# An antibody Fv against a Cyanovirin-N domain

The binder covers a patch of strands and adjoining loops on a Cyanovirin-N domain-containing protein from Mycosphaerellales. This surface mixes charged side chains with histidine and tryptophan rings.

Target sequence: MAGNFHGSSRNVYLDGRSTLVAECADVNGHHHRTAIDLNDCLTNTNGSLHWARGGNFAASARHIQLFDNGNGLEAELGDGRGGWKHNRINLNERISNDNGRLVML

Starting binder: VH: QVQLQQPGAELVKPGASVRLSCKASGYTFPNYEIYWVRQRPGQGLQSIGGIDTDNGQTNFNERFKTKATLTVDKSSSIAYLQLNSLTSEDSAVYYCTRDDIDSEVLKFDYWGQGTLVTVSA VL: DIQMTQTTSSLSASLGDRVTISCRASQDILDYFNWYQQKPDGTVKLLIYYTSRLQSGVSSRFSGSGSGTDYSLTIKNLEQEDIATYFCQQHRDFPLTFGGGTKLEIK

Co-folded model of the target and the binder:
């Protein structure tokens, strides 16, 4: 279901190739710095980005960055045939703020 | 300083093969893809394909998949383009260039000087 | 394949002029777009990447703009060293493709 982490978070950025970092508000409105490794959240299936726990997408990705103020992740993904496919994914689909902590639903 | 060194010219006969070199220096070679681009006389640039210099994995423009072979010698920091079954239509300047696979977006920031391949009987 | 079209193949201008070179993609390329300069001796140099980002060491007389399918390179205050052919390139999809080039000459 929709995670919508961005709606209660600020200062969203990517640390290294795959670690999503944000300041997420808790139930009292106080912001906490938190991180989630998107390698634990996303996989590359034949050049297409999909949600999967432990998917390790970055091992076959390049040109990885956030877009749309940190709402999305984009990368080129290897297709197993020597090609690379450009992918975008909305992180709000599955990344949520659980009382000041980034989690994957 | 970043350099991609290519031989200036190669003269080859129709039907032969040639292996073009691109020697990299001044940077950490495995962090960059080496990409090859062709320019026929009086024409624009046409992509051939690239090679991951760390693991040797290639990506090709489909029209070159049987014409070209890409390899790398990581210990010497040299990338190679082999062109097979040459015809006069393969006469062109062949450039190597690089792209940092960890940068936010693709950009070819340094180019070799190009190798002029001439195919004639 | 995504086709990149530079309809102007050559352009003549005077020192000090401002020129704009256009490039059109056959489909939306989402700003994955670069400009390169090729000098008469064959030397190729990156000028602009990701539509409008100036490459390190490139003069601020160069600027890029555009979106969707329509992109442009602007050169202000033309200097003799700007004699070159300018190529656009998309990197949205493989194969990577380039425009046919625009040759700039100074009177």
């Amino acid at each position: 279901m929709a995670g919508n982490f961005h709606g209660s978070s600020r200062n969203v950025y990517l640390d290294g190739r795959s670690t999503l970092v944000a300041e997420c508000a808790d139930v009292n409105g106080h912001h906490h710095r938190t991180a989630i490794d998107l390698n634990d959240c996303l996989t590359n299936t034949n050049g297409s980005l999909h949600w999967a726990r432990g998917g390790n997408f970055a091992a076959s990705a390049r040109h990885i960055q956030l877009f749309d103020n940190g709402n999305g992740l984009e990368a080129e993904l290897g297709d197993g045939r020597g090609g690379w496919k450009h992918n975008r994914i909305n992180l709000n689909e599955r990344i949520s703020n659980d009382n000041g902590r980034l989690v994957m639903l | 300083q970043v350099q991609l060194q290519q031989p200036g010219a190669e003269l080859v006969k129709p039907g032969a093969s040639v292996r073009l070199s691109c020697k990299a220096s001044g940077y950490t070679f495995p962090n960059y893809e080496i990409y090859w681009v062709r320019q026929r006389p009086g024409q624009g640039l046409q992509s051939i394909g690239g090679i991951d210099t760390d693991n040797g994995q290639t990506n090709f423009n489909e029209r070159f998949k049987t014409k070209a072979t890409l390899t790398v010698d990581k210990s010497s920091s040299i990338a190679y383009l082999q062109l097979n079954s040459l015809t006069s239509e393969d006469s062109a300047v062949y450039y190597c260039t690089r792209d940092d696979i960890d940068s936010e977006v693709l950009k070819f920031d340094y180019w070799g000087q190009g190798t002029l391949v001439t195919v004639s009987a | 394949d995504i086709q990149m079209t530079q309809t102007t193949s050559s352009l003549s201008a005077s020192l000090g002029d401002r020129v704009t070179i256009s490039c059109r993609a056959s489909q939306d390329i989402l700003d994955y777009f670069n400009w390169y300069q090729q000098k008469p001796d064959g030397t190729v140099k990156l000028l602009i990447y990701y539509t409008s980002r100036l490459q390190s060491g490139v003069s601020s007389r160069f600027s890029g703009s555009g979106s969707g399918t329509d992109y442009s390179l602007t050169i202000k205050n033309l200097e003799q060293e700007d004699i070159a052919t300018y190529f656009c390139q998309q990197h949205r999809d493989f194969p990577l493709t380039f425009g046919g080039g625009t040759k700039l000459e100074i009177k």

None of these binders has been made or assayed, so all structures and outcomes are computed. Numbering runs sequentially along each chain, without an antibody numbering scheme. Binder residues are labelled heavy or light.

At the start, heavy CDR-H3 lies along target R62, H63 and Q65. Light Y32 meets target E74, H86 and R88, and light F94 rests against target W84.

## Light CDR-L2 and heavy CDR-H3

For light Y50->F, the predicted binding verdict is unfavorable. The tyrosine only grazes target Q65, E74 and R88, yet without its hydroxyl the complex cannot be placed reliably. These polar neighbours may need a hydrogen-bonding partner. Tyrosine stays.

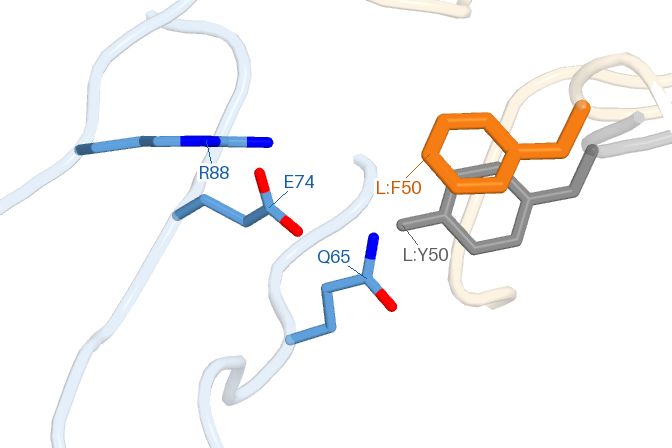
Light Y50->F near target Q65, E74 and R88, with the old side chain gray, the new one orange and target residues blue. Here and below, any dashes link polar atoms that lie close in one sampled model; some don't hold up in repeat predictions, and the text doesn't count them.

The heavy E104->V variant is predicted to grip the target less tightly. Glutamate lies against target Q65, whereas valine yields no dependable binding geometry. Its branching close to the backbone may suit this loop poorly, and the edit is dropped.

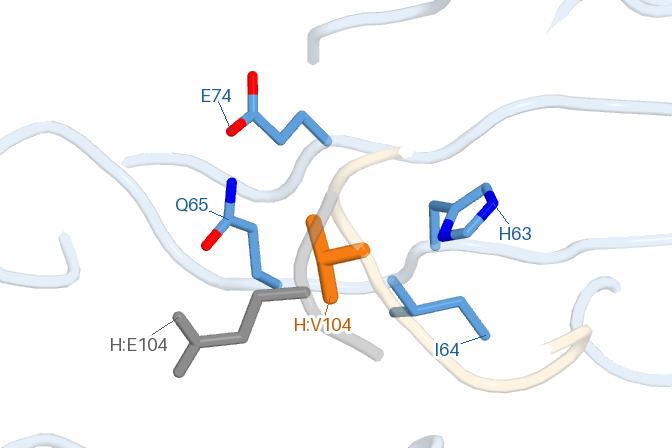
Heavy E104->V laid onto the earlier design's pose, beside target H63, I64, Q65 and E74.

With heavy D102->E, predicted binding is on par with the best design so far, still the starting one. Aspartate forms a salt bridge with target R17. Glutamate preserves the charge, but its placement is uncertain, so the bridge may or may not survive. Aspartate remains.

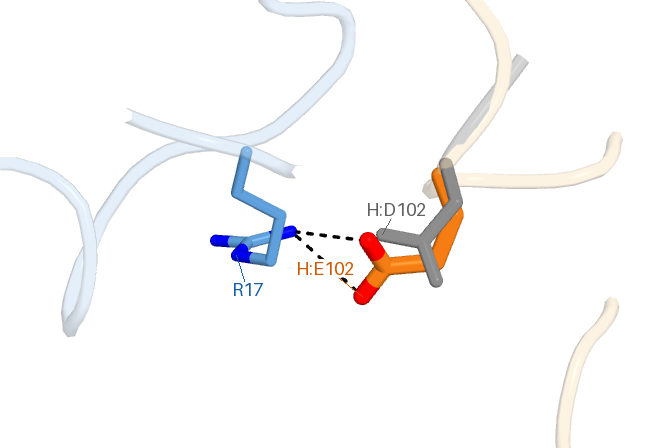
Heavy D102->E beside target R17.

## Around target H86 and H63

Carrying light Y32->L, the binder far outperforms the starting design in predicted binding. The CDR-L1 tyrosine hydrogen-bonds to target E74, H86 and R88, while leucine simply nestles against H86.

The neighbours rearrange as well. Light L30 now leans on target R88 and hydrogen-bonds to it through the backbone, and light Y50 settles against target E74, although light F94 leaves target W84. The smaller side chain plausibly lets the light chain seat better, outweighing the lost hydrogen bonds. This variant becomes the best design so far.

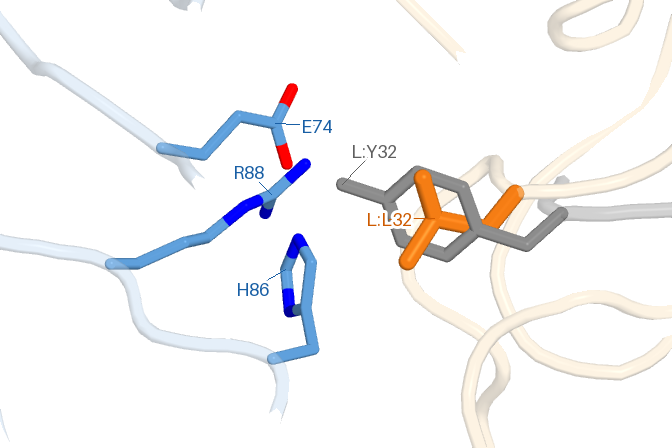
Light Y32->L among target E74, H86 and R88.

If the binder undergoes heavy L106->N, its complex is expected to form less readily. Both side chains touch target H63, and new contacts appear, including a salt bridge from heavy D99 to target R62. However, light Y50 loses its contacts with target E74 and R88, and light R53 its hydrogen bond to target Q65. A polar group here may unsettle the wider interface, so leucine stays.

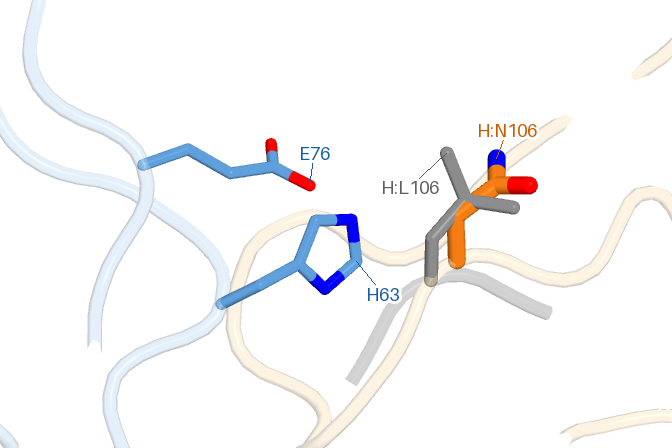
Heavy L106->N near target H63 and E76.

For heavy E104->P, the computed verdict is neutral. Proline lies against target Q65 as glutamate does, though light Y50 no longer presses on target E74. The negative charge therefore seems dispensable, and the earlier valine result may reflect shape. The edit is not kept.

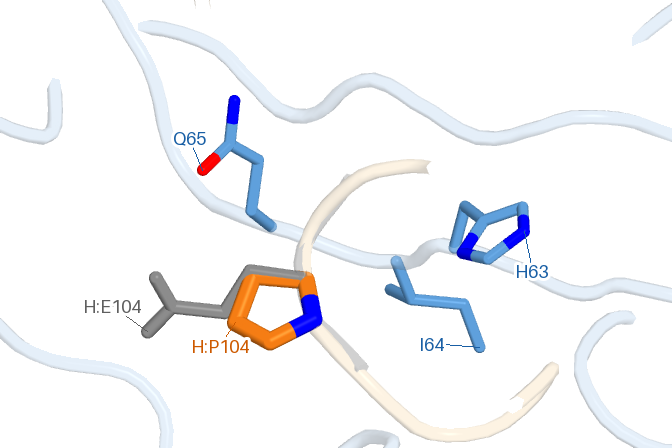
Heavy E104->P alongside target H63, I64 and Q65.

## Heavy CDR-H2

The heavy D52->E form is predicted to hold the target about as tightly as the best design so far. Aspartate has no lasting contact, whereas the longer glutamate reaches target R62 in a salt bridge, and light F94 returns to target W84. An exposed ion pair may barely repay the cost of displacing water. The edit is set aside.

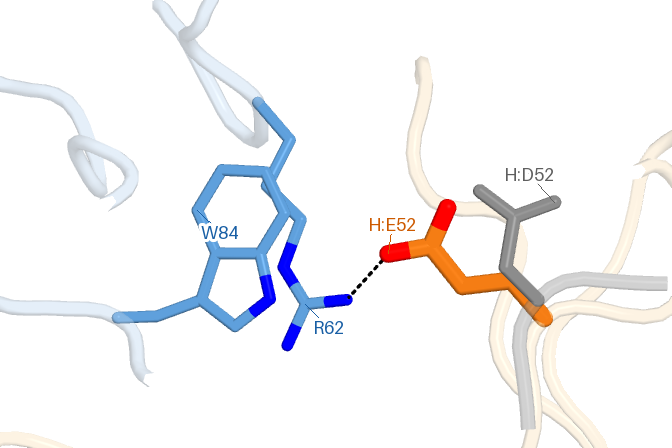
Heavy D52->E near target R62 and W84.

Heavy Q57->Y also leaves predicted binding roughly level. Glutamine rests on target G82, and tyrosine finds no stable partner. This peripheral contact appears to contribute little, and glutamine remains.

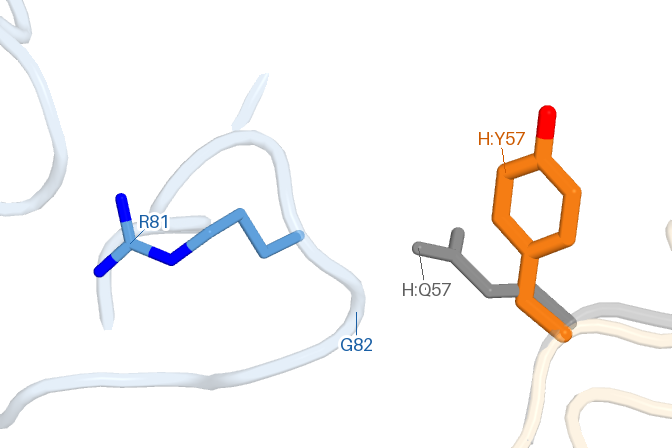
Heavy Q57->Y near target R81 and G82.

## The loops facing target R62, H63 and R88

Bearing heavy I101->P, the binder surpasses the best design so far in modelled binding. Both residues lie against target R62 and make a backbone-to-backbone hydrogen bond with target H63, so the contacts do not explain the gain. Proline may hold CDR-H3 in its binding shape. It is carried forward alongside light L32.

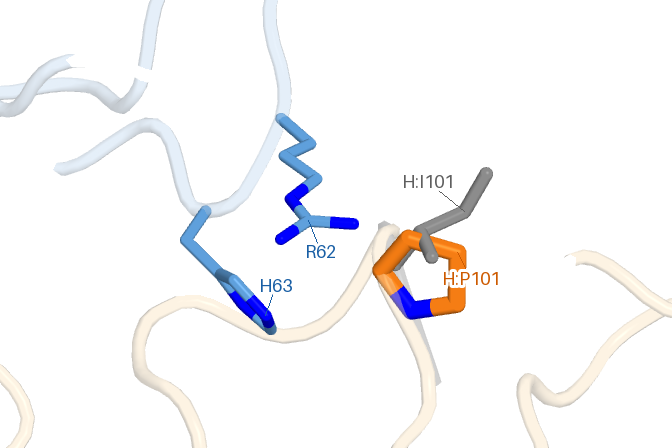
Heavy I101->P against target R62 and H63.

If heavy D102->E is made in this new background, the complex is expected to form about as readily. Glutamate retains the salt bridge to target R17 and also lies against that arginine. Either acid seems to serve, and aspartate stays.

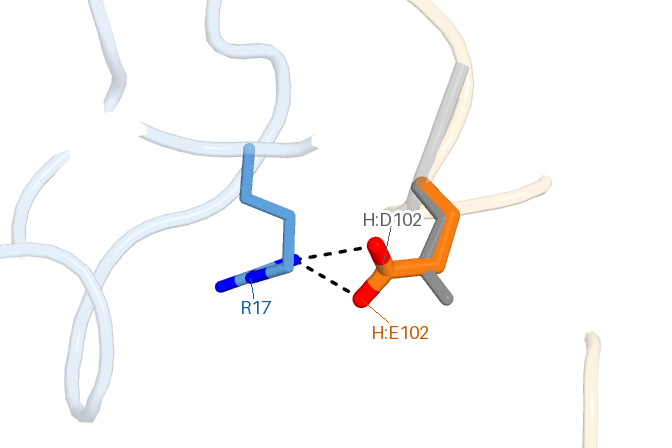
Heavy D102->E facing target R17.

For heavy P101->L together with heavy L106->D, the predicted verdict is strongly unfavorable. The original residues contact target R62 and H63, but the variant has no reliable docked arrangement. Losing proline may loosen the loop, while aspartate brings charge to a nonpolar position near target E76. Their effects cannot be separated, and both edits are dropped.

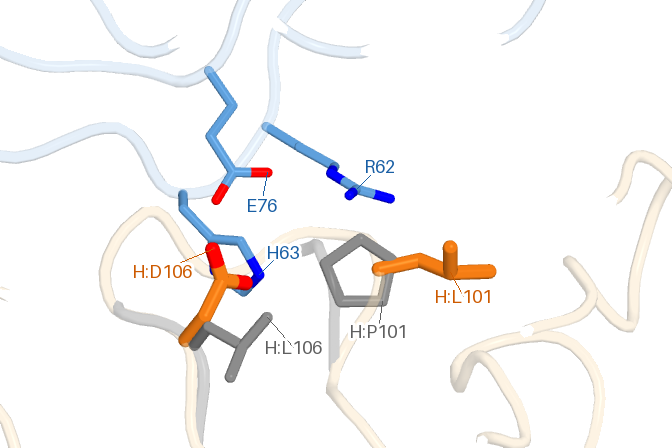
Heavy P101->L and heavy L106->D laid onto the earlier design's pose, near target R62, H63 and E76.

The variant combining light L30->Y and light Y50->K is predicted to grip far less tightly. At position 30, tyrosine touches target H86 in place of leucine's contacts with R88. Light Y50, by now hydrogen-bonded to target Q65, E74 and R88, gives way to a lysine that pairs with E74 but sits near the positive R88. Hydrogen bonds from heavy S103 to target H63 and light R53 to target Q65 also disappear.

A hydroxyl can donate and accept hydrogen bonds, which probably suits this mixed patch better than a charge. Either edit could drive the loss, and neither is kept.

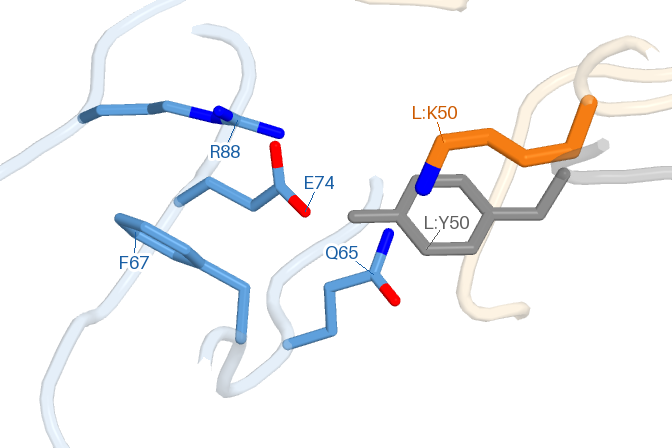
Light Y50->K among target Q65, F67, E74 and R88.

With heavy L106->H, predicted binding is far weaker than for the best design so far. Histidine keeps the contact with target H63 and adds a hydrogen bond involving the backbone, but heavy V105 loses its own backbone bond to H63. As with asparagine, a polar replacement seems to disturb its surroundings. Leucine stays.

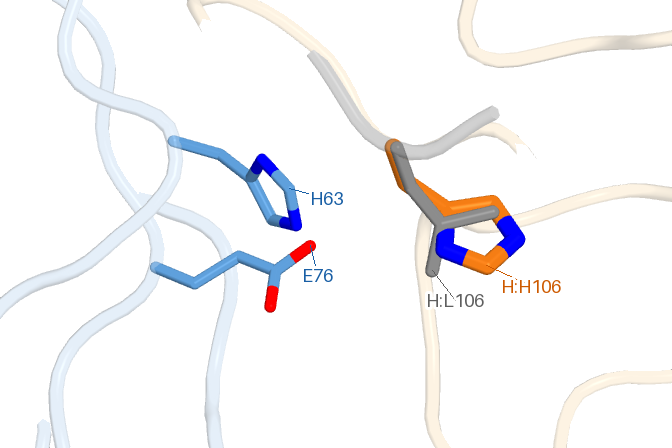
Heavy L106->H near target H63 and E76.

## Light CDR-L3 and its neighbours

Carrying heavy D52->E and light F94->Y, the binder improves on the best design so far in computed binding. Heavy position 52 goes from no stable contact to merely brushing target W84. At light position 94, phenylalanine only skims target R62, whereas tyrosine hydrogen-bonds to R62 and E76 and lies against E76 and W84.

These contacts, and the earlier neutral result for heavy D52->E, suggest that the new hydroxyl matters most, although light F94->Y is never tried alone. Both edits are carried forward.

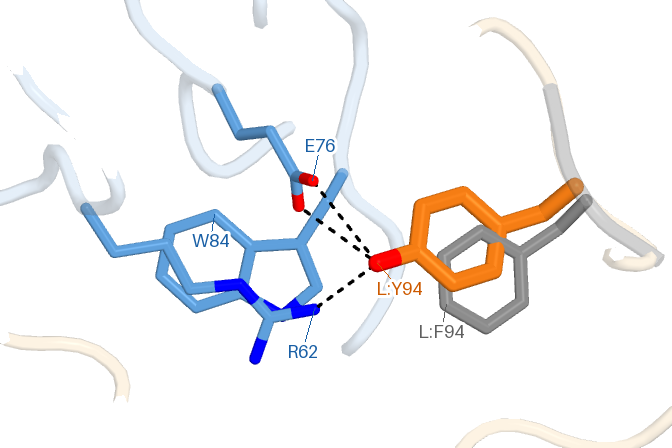
Light F94->Y among target R62, E76 and W84.

If the binder undergoes light H91->D, the complex is predicted to form less readily. Both residues scarcely reach target E76, so direct contacts explain little. Repulsion between the acids, or poorer support for the loop, is possible. Histidine remains.

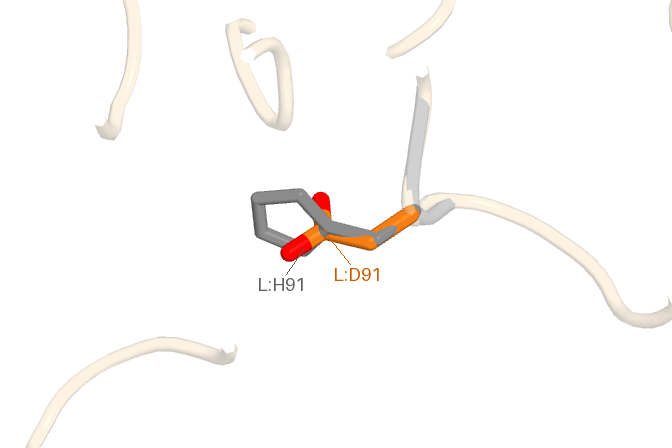
Light H91->D, with no target residue close enough to be drawn.

The form with heavy L106->Q and light L32->Q is expected to grip less tightly. The glutamines keep the leucines' contacts with target H63 and H86, respectively, and add hydrogen bonds to target H63, E74 and H86. Light D31 also gains a salt bridge with target R88. However, light Y50 loses its bond to target Q65, and light Y94 lets go of target E76. The added polar contacts apparently fail to compensate, though neither edit can be singled out. Both are dropped.

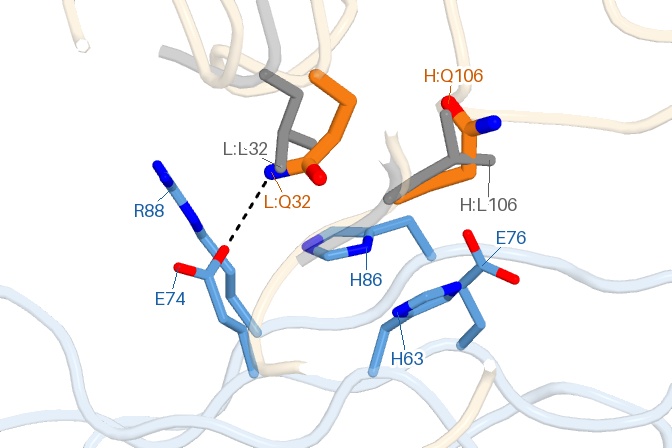
Light L32->Q and heavy L106->Q near target H63, E74, E76, H86 and R88.

## The whole interface

The best design overall carries heavy D52->E, heavy I101->P, light Y32->L and light F94->Y. Its interface is modelled with confidence, and its predicted binding is far better than the starting design's.

Final binder: VH: QVQLQQPGAELVKPGASVRLSCKASGYTFPNYEIYWVRQRPGQGLQSIGGIETDNGQTNFNERFKTKATLTVDKSSSIAYLQLNSLTSEDSAVYYCTRDDPDSEVLKFDYWGQGTLVTVSA VL: DIQMTQTTSSLSASLGDRVTISCRASQDILDLFNWYQQKPDGTVKLLIYYTSRLQSGVSSRFSGSGSGTDYSLTIKNLEQEDIATYFCQQHRDYPLTFGGGTKLEIK

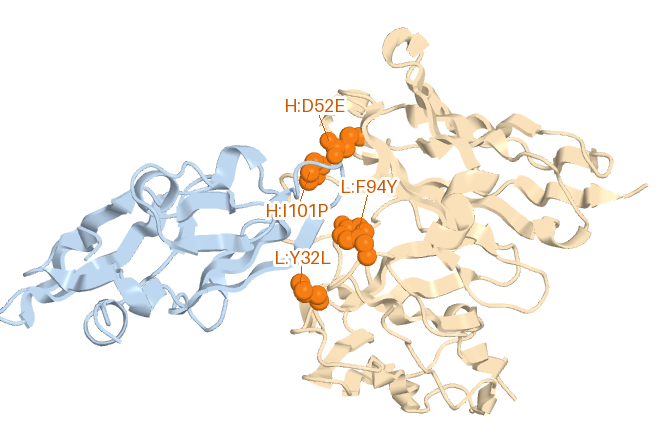
The final complex, with the target pale blue, the binder pale orange and side chains that differ from the start as orange spheres.

On the heavy chain, the predictions favor proline at 101, against target R62 and H63, and leucine at 106, against H63. Heavy D99 and S103 hydrogen-bond to that histidine, while heavy E33 and D102 pair with target R62 and R17. Either acid is tolerated at 102, and glutamate or proline at 104.

On the light chain, they favor leucine at 32 against target H86, with light L30 beside target R88. Tyrosines suit the spots where opposite charges meet: light Y50 at target E74 and R88, and probably light Y94 at target R62 and E76.

The predictions argue against polar replacements at heavy 106, valine at heavy 104, aspartate at light 91 and removal of the light Y50 hydroxyl. Above all, they disfavor adding a hydrogen bond or salt bridge at the expense of the surrounding fit.